# Design review: a 63-residue minibinder against the SUKH-1 protein

The target was SMI1/KNR4 family protein SUKH-1 from Micromonosporaceae.

Target sequence: MVDRTFPPLLAAALAAPFAVGHEGHDFEPFDEFDPAEEVTDWWRAWTGNDAAAEPPFRFFGMDGSGGQATLWVRDPSAPIDAQPVAFLGSEGELAVFARNLGDYVWLLANGVGPLELVDGLDREPQPIPALVALAPGEPRSVEVIAAGTEGLLDELEKFVEQVCNGPFDDDGEPF

Starting binder: MTRRELYREAYRRFGGLAGENVGFAYFFRQLYKYFLREHGRVDEDEFADFFERVLRRFLEKNR

Folding the sequences together gives this model.
Amino acid sequence: MVDRTFPPLLAAALAAPFAVGHEGHDFEPFDEFDPAEEVTDWWRAWTGNDAAAEPPFRFFGMDGSGGQATLWVRDPSAPIDAQPVAFLGSEGELAVFARNLGDYVWLLANGVGPLELVDGLDREPQPIPALVALAPGEPRSVEVIAAGTEGLLDELEKFVEQVCNGPFDDDGEPF
Amino acid sequence: MTRRELYREAYRRFGGLAGENVGFAYFFRQLYKYFLREHGRVDEDEFADFFERVLRRFLEKNR
Repeated sequence: MVDRTFPPLLAAALAAPFAVGHEGHDFEPFDEFDPAEEVTDWWRAWTGNDAAAEPPFRFFGMDGSGGQATLWVRDPSAPIDAQPVAFLGSEGELAVFARNLGDYVWLLANGVGPLELVDGLDREPQPIPALVALAPGEPRSVEVIAAGTEGLLDELEKFVEQVCNGPFDDDGEPF
Repeated sequence: MTRRELYREAYRRFGGLAGENVGFAYFFRQLYKYFLREHGRVDEDEFADFFERVLRRFLEKNR
């Protein structure tokens, strides 16, 4: 039986009140990680590759359009809370919000809705005291968190490219 | 028109044609990036025509 229980830090962060800016800035949280079978079904539909293997994703929430918030198990030998936090948007968006769960909680603690990083942040975020109290270690600014993700989006895009049936022929030209 | 608006319009027009054998979100993302790189900006009508041509050729060749 695959353990679908959230790590304690994630469970606590998702339970904290999080109201920033306008609606749609954060994810609707799940109670537990989605079953691997359902993640794989979603992934096959999203990529258009019905033979795709189970992807290295642990879905923990979604936006209003069905895009998935996920821990990305890019290094299976590392603990789940050391894995990056990413987004697979139903409209083709790809993002990496944080290099690990601690930084994700600091992002929320800074008062930044994760989807504002996809759509644009046009306000001054304000810290959320409950999340600041929860977040591990020394405070991390939005700028430091963003710097910590350097190269991860490129890596995610390359992984997705290996799985998808894309619009380019063997010569790299659009069909 | 924003990338999200372009996506929604493309999906409305061509999602049924594309069907389940096309990862529509990824297909759109790749063509949007290509078009933007080639033209420096994305004109709504030109992109829609481009997207449709590539999709139909993809479906024809991958049938």

Every structure and every effect on binding described here was computed, not measured; treat them as reasonable guesses.

## R3K and Y7M

The complex formed by the target and the binder bearing R3K and Y7M was predicted to be looser than with the starting design. Both positions are in the binder's first helix. R3 had hydrogen-bonded to the backbone of the target's E91 and formed a salt bridge with its E93, while Y7 lay against E91. The model did not settle on a placement for the new pair, so their contacts are unknown. Lysine keeps arginine's charge but has fewer N–H groups, which may have weakened the hold on E91 and E93. Neither substitution was kept.

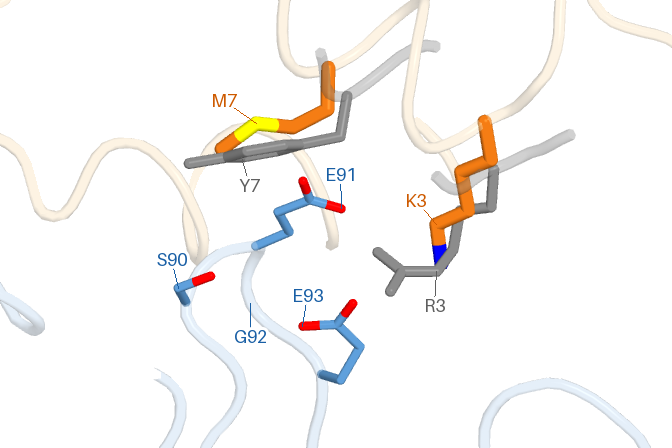
R3K and Y7M in close-up beside the target's S90, E91, G92 and E93, with old side chains gray, new ones orange and target residues blue. Dashes in these pictures mark polar contacts in a single prediction; the discussion ignores those that don't recur across predictions.

## L31I and R57L

What L31I and R57L did, basically, was reduce predicted binding. L31, in helix 2, had packed against the target's P167; R57, in helix 3, had packed against F175. No reliable pose emerged for the replacements. Isoleucine is as greasy as leucine and about the same size, and leucine at 57 could still have met a phenylalanine, so the contacts do not explain the loss. The starting design remained the working design.

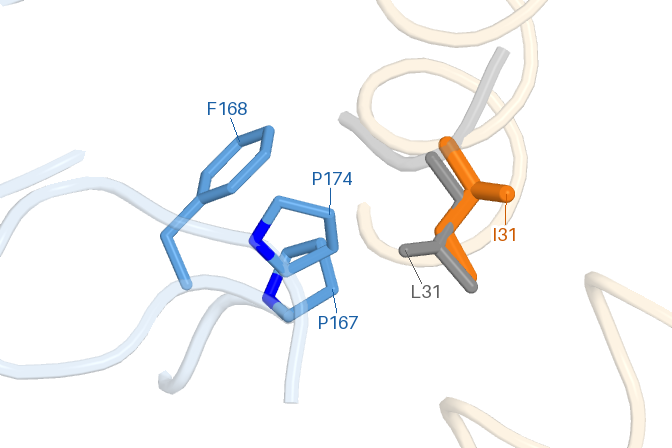
L31I in close-up beside the target's P167, F168 and P174.

## R4K and Q30Y

With R4K and Q30Y in the binder, its complex with the target was expected to be less stable. In helix 1, R4 had bridged three target acids, E91, E93 and D119. In helix 2, Q30 had packed on the target's P167 and F168. The new contacts could not be modelled with confidence. Lysine is also positive, but its single amine is probably less able than arginine's larger charged group to serve three acids at once. The pair was dropped.

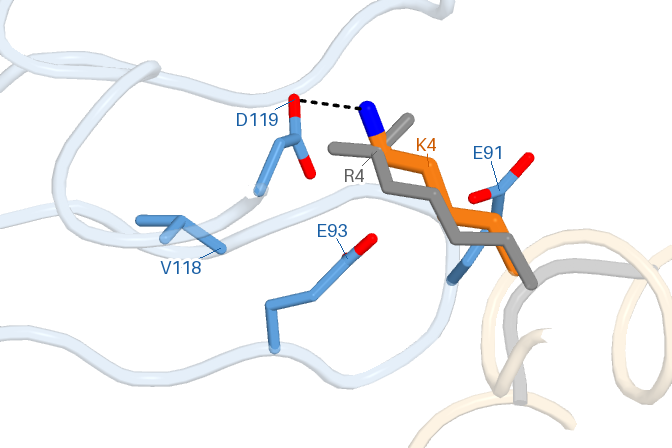
R4K in close-up beside the target's E91, E93, V118 and D119.

## F50L and F58R

The complex formed by the target and the binder bearing F50L and F58R was likely looser than with the working design, by the model's estimate. Both phenylalanines are in helix 3: F50 had rested on the target's P174, and F58 on N165 and F175. Where the new side chains would sit stayed unresolved. Arginine puts a charge where a greasy ring had met F175, a plausible cost, though F50L may have contributed. Both positions went back to phenylalanine.

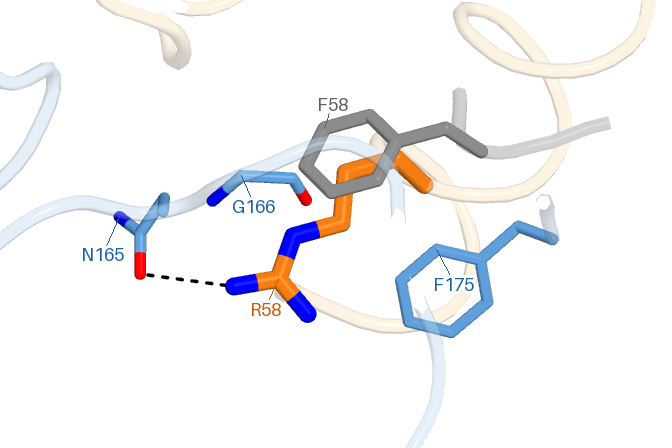
F58R in close-up beside the target's N165, G166 and F175.

## L31K and F50L

What L31K and F50L did, basically, was reduce predicted binding by a wide margin. L31 had packed on the target's P167 and F50 on its P174, both nonpolar prolines. Again the modelling gave no dependable placement. A charged lysine in place of leucine probably suits a proline surface poorly. F50L had now been present in two losing pairs, but neither tested it alone. The design was not carried forward.

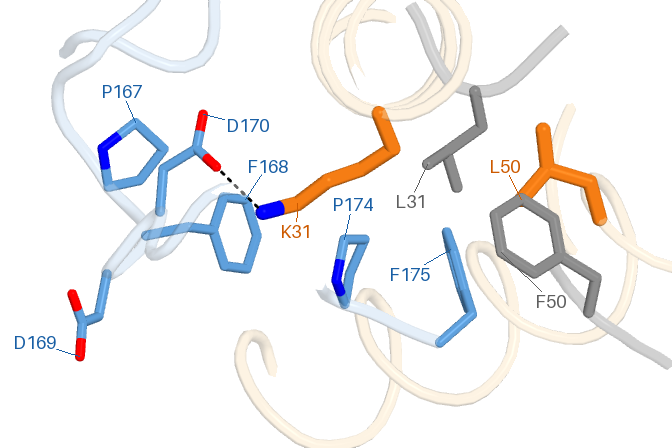
L31K and F50L in close-up beside the target's P167, F168, D169, D170, P174 and F175.

## F28I and Y34F

With F28I and Y34F in the binder, the complex was predicted to be less stable than before. Both residues are in helix 2. F28 had only grazed the target's E91, whereas Y34 had packed on F168 and P174. The altered design had no trustworthy pose. Y34F removes just a hydroxyl, and that hydroxyl had no modelled hydrogen bond to the target, so the known contacts do not account for the drop. Both original residues stayed.

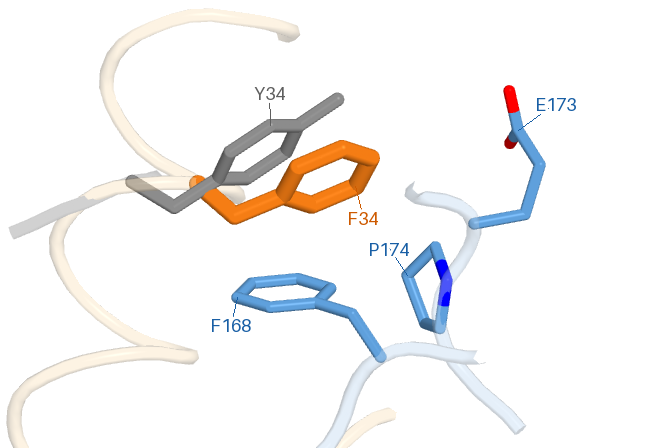
Y34F in close-up beside the target's F168, E173 and P174.

## G23S and F27W

The complex formed by the target and the binder bearing G23S and F27W was predicted to be tighter than with the working design. G23, in the loop before helix 2, had made only glancing contact with the target's A45 to G48. S23 hydrogen-bonded to the backbone of W46 and packed on T47. In helix 2, W27 kept F27's packing on G166 and P167 and added a hydrogen bond to the backbone of N165. The binder's R29 lost its hydrogen bond to the backbone of G92, so the change was not all gain. Both new side chains can hydrogen-bond where the old ones could not, which probably helped. Both were carried forward.

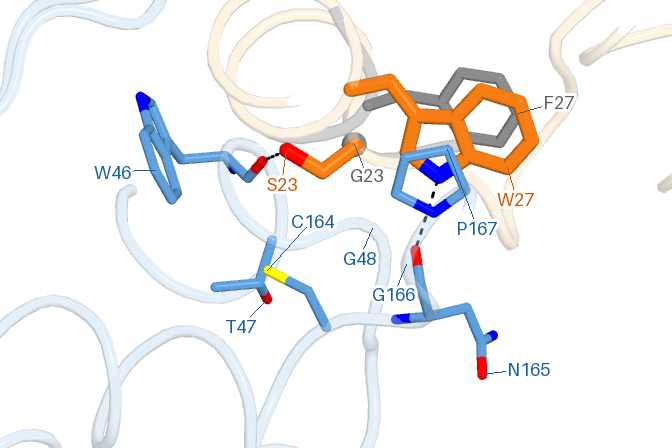
G23S and F27W in close-up beside the target's W46, T47, G48, C164, N165, G166 and P167.

## Y7F and Y26W

What Y7F and Y26W did, basically, was boost predicted binding. F7 kept the contact with the target's E91 that Y7 had made. In helix 2, Y26 had touched W46, V160, C164 and G166; W26 gave up W46 and G166 but added E157 and E161 while keeping V160 and C164. The binder's R29 also regained its hydrogen bond to the backbone of G92. Tryptophan's larger aromatic surface may suit this stretch of the target, though the two substitutions were never separated. Both joined the working design.

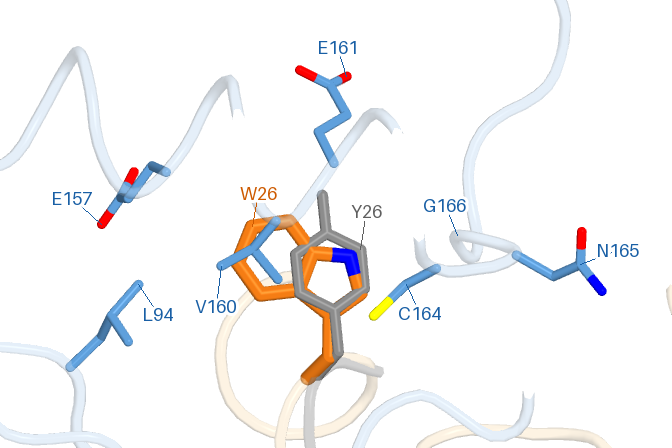
Y26W in close-up beside the target's L94, E157, V160, E161, C164, N165 and G166.

## R4K and F7L

With R4K and F7L in the binder, the complex was expected to be far less stable. R4 had bridged the target's E91, E93 and D119 and packed on the last two; K4 merely skimmed E91. L7 still packed on E91, but the binder's R8 no longer did. The lost salt bridges are the likeliest explanation, although F7L came along with them. R4 and F7 were retained.

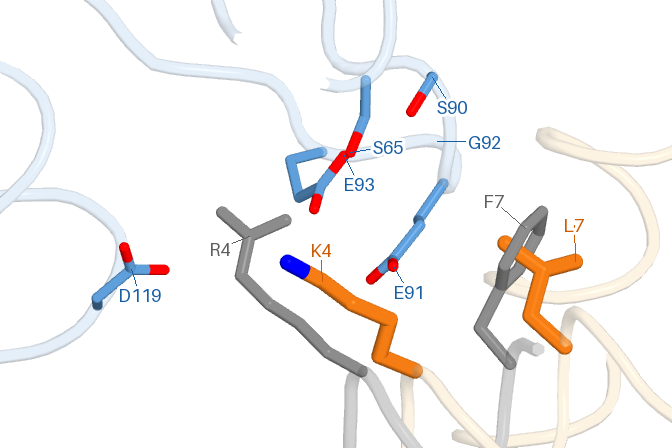
R4K and F7L in close-up beside the target's S65, S90, E91, G92, E93 and D119.

## F7L and R57A

The complex formed by the target and the binder bearing F7L and R57A was likely much looser than with the working design, according to the prediction. F7 had packed on the target's E91, and R57 had packed on F175 while hydrogen-bonding to its backbone. The new side chains had no well-defined position. Alanine cannot supply a side-chain hydrogen bond, so that contact at least should be gone. The share due to F7L is unknown, and neither change was kept.

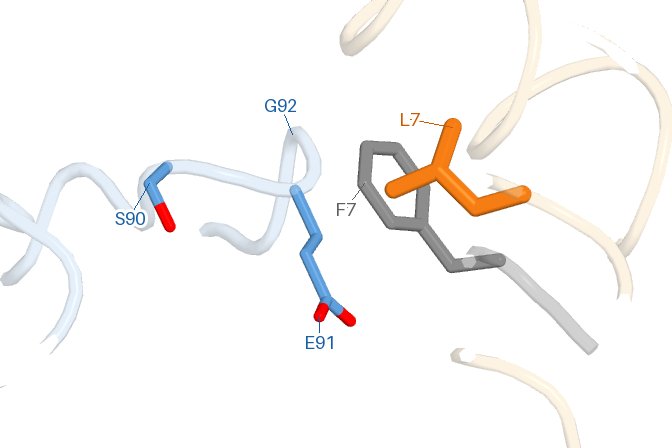
F7L in close-up beside the target's S90, E91 and G92.

## L31A and F58Y

What L31A and F58Y did, basically, was reduce predicted binding sharply. A31 kept the target's F168 but lost P167, as expected of a smaller side chain. Y58 gave up N165, held F175 and gained G166 and P167. Elsewhere, the binder's W27 lost its hydrogen bond to the backbone of N165, although S23 formed a backbone-to-backbone one there. The shrunken side chain at 31 may have cost some packing, but the mixed contacts do not explain so large a fall. The working design was unchanged.

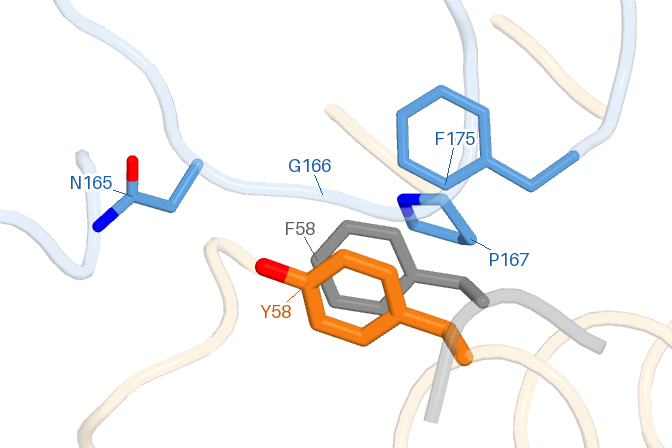
F58Y in close-up beside the target's N165, G166, P167 and F175.

## Q30R and F50W

With Q30R and F50W in the binder, the complex was predicted to be far less stable. R30 gained a salt bridge with the target's E161 and stayed on F168, but lost P167. W50 still packed on P174. Farther away, the binder's R3 lost its hydrogen bond to the backbone of E91, and R8 its packing on E91. Those losses may have outweighed the new salt bridge. Q30 and F50 stayed in place.

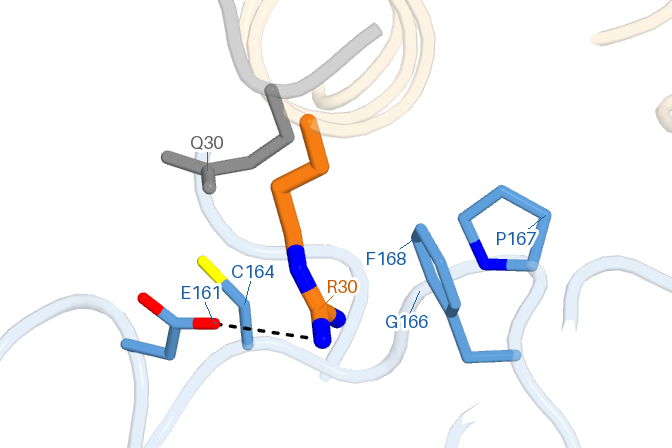
Q30R in close-up beside the target's E161, C164, G166, P167 and F168.

## A25Q and F35W

The complex formed by the target and the binder bearing A25Q and F35W was likely tighter than with the working design, again as a prediction. A25, at the start of helix 2, had packed on the target's W46 and S90. Q25 kept both, added E91 and hydrogen-bonded to the backbone of W46. Position 35, also in helix 2, had no steady target contact before or after. Glutamine's polar amide offers a plausible reason for the gain, but a contribution from F35W cannot be excluded. Both were carried forward.

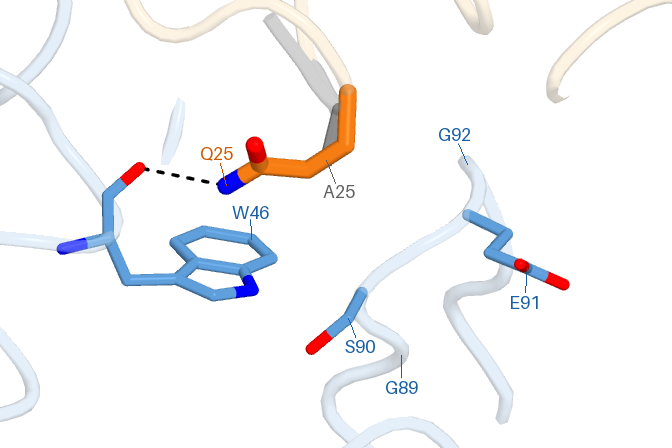
A25Q in close-up beside the target's W46, G89, S90, E91 and G92.

## V54A and F58L

What V54A and F58L did, basically, was reduce predicted binding by a large amount. In helix 3, V54 had packed on the target's P174 and F175; A54 only brushed F175. L58 kept F175 but lost N165. Both replacements are smaller, so reduced packing is the simplest inference. V54 and F58 were kept.

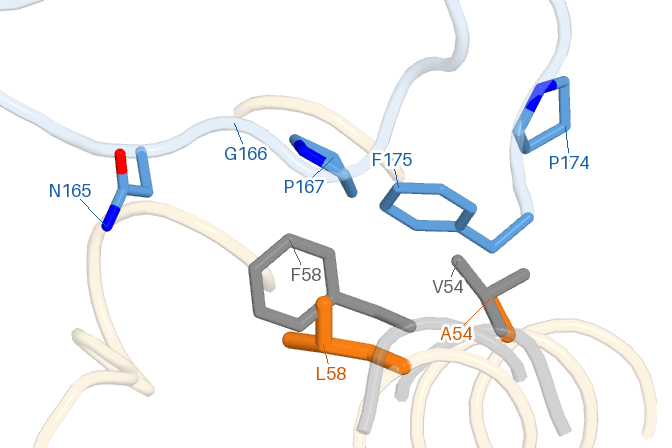
V54A and F58L in close-up beside the target's N165, G166, P167, P174 and F175.

## F28W and R57Q

With F28W and R57Q in the binder, the complex was expected to be far less stable. W28, like F28, had only marginal contact with the target. Q57 still packed on F175 but lost R57's hydrogen bond to its backbone. The binder's R4 also lost its contacts with E93, and R29 its hydrogen bond to the backbone of G92. Losing these polar contacts together may explain the result. Neither substitution was kept.

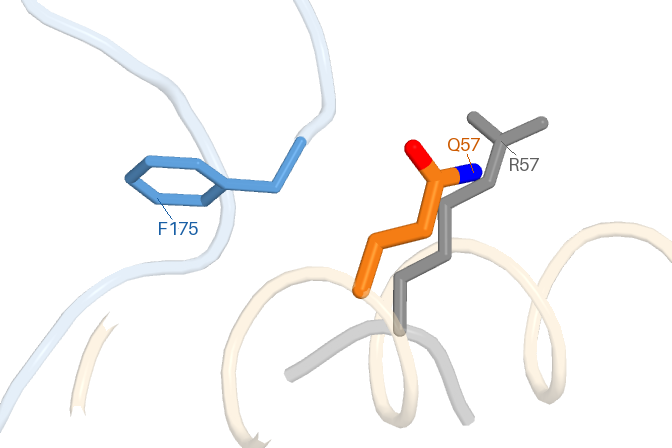
R57Q in close-up beside the target's F175.

## R4H and F58S

The complex formed by the target and the binder bearing R4H and F58S was predicted to be much looser than with the working design. H4 hydrogen-bonded to and packed on the target's E91, but the salt bridges to E91, E93 and D119 were gone. S58 held F175 and lost N165. The binder's R8 also lost its contacts with E91. Histidine is often uncharged near neutral pH, making it a doubtful partner for three acids. The working design stood.

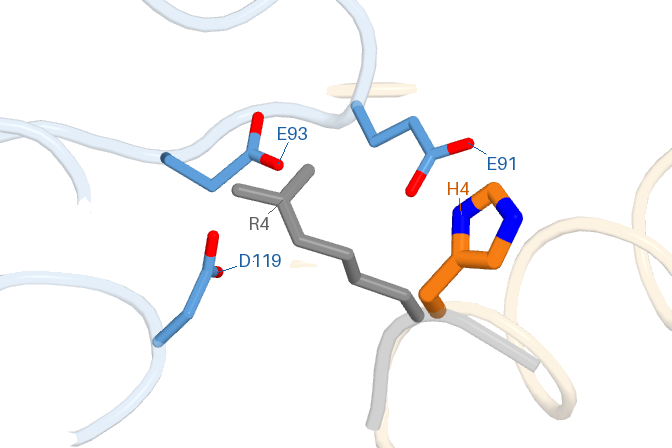
R4H in close-up beside the target's E91, E93 and D119.

## F7W and Y34E

What F7W and Y34E did, basically, was reduce predicted binding heavily. W7 still packed on the target's E91, while E34 kept F168 but lost P174. The binder's R4 lost its contacts with E93, and R8 its packing on E91. Glutamate also brings negative charge to an acid-rich target, which may have hurt. Neither substitution was adopted.

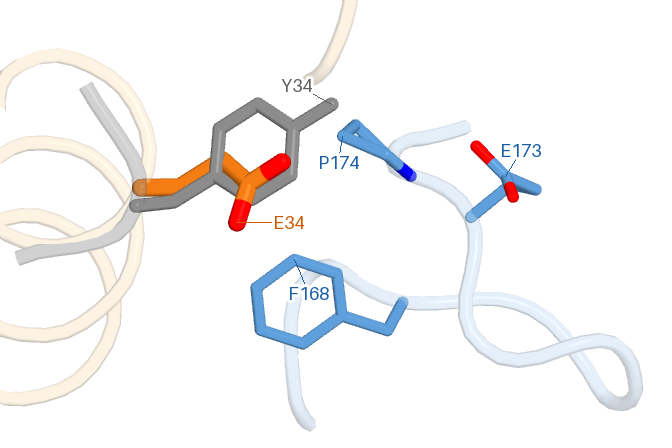
Y34E in close-up beside the target's F168, E173 and P174.

## The overall best

The best design was the one reached with A25Q and F35W. It carried Y7F, G23S, A25Q, Y26W, F27W and F35W, and was predicted to bind far better than the starting design.

Final binder: MTRRELFREAYRRFGGLAGENVSFQWWFRQLYKYWLREHGRVDEDEFADFFERVLRRFLEKNR

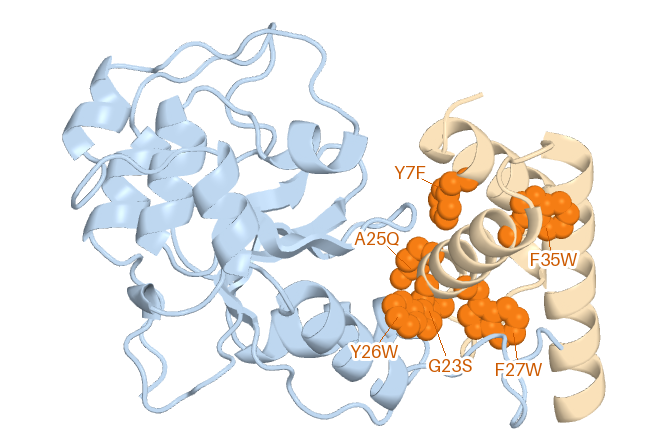
The whole final complex, with the target pale blue, the binder pale orange and the side chains that differ from the start shown as orange spheres.

## What this target wants from a binder

The predictions favor positive charge facing the target's E91, E93 and D119. Arginine at 3 and 4 supplies it, and lysine or histidine at 4 appeared only in losing pairs. Position 7 favors phenylalanine; leucine and tryptophan kept its contact with E91 in some models yet still lost, so that contact alone is a poor guide.

Helix 2 and the loop before it carry the gains. The predictions favor side chains that pair packing with a hydrogen bond to the target's backbone: serine at 23 and glutamine at 25 toward W46, and tryptophan at 27 toward N165. Tryptophan at 26 covers E157, V160, E161 and C164. Each arrived with a partner, so individual credit remains uncertain.

Around the target's P167, F168, P174 and F175, the predictions favor keeping leucine at 31, tyrosine at 34, phenylalanine at 50 and 58, and valine at 54. Smaller, charged or even closely similar replacements there all fell in losing pairs. Glutamine at 30 and arginine at 57 also look worth keeping, the latter for its hydrogen bond to the backbone of F175.

The things to avoid are trimming the helix 3 contacts, weakening the arginines that face the acids, and assuming that one new salt bridge, such as R30 with E161, will repay contacts lost elsewhere. Testing the paired substitutions singly would settle most of the remaining doubt within the predictions.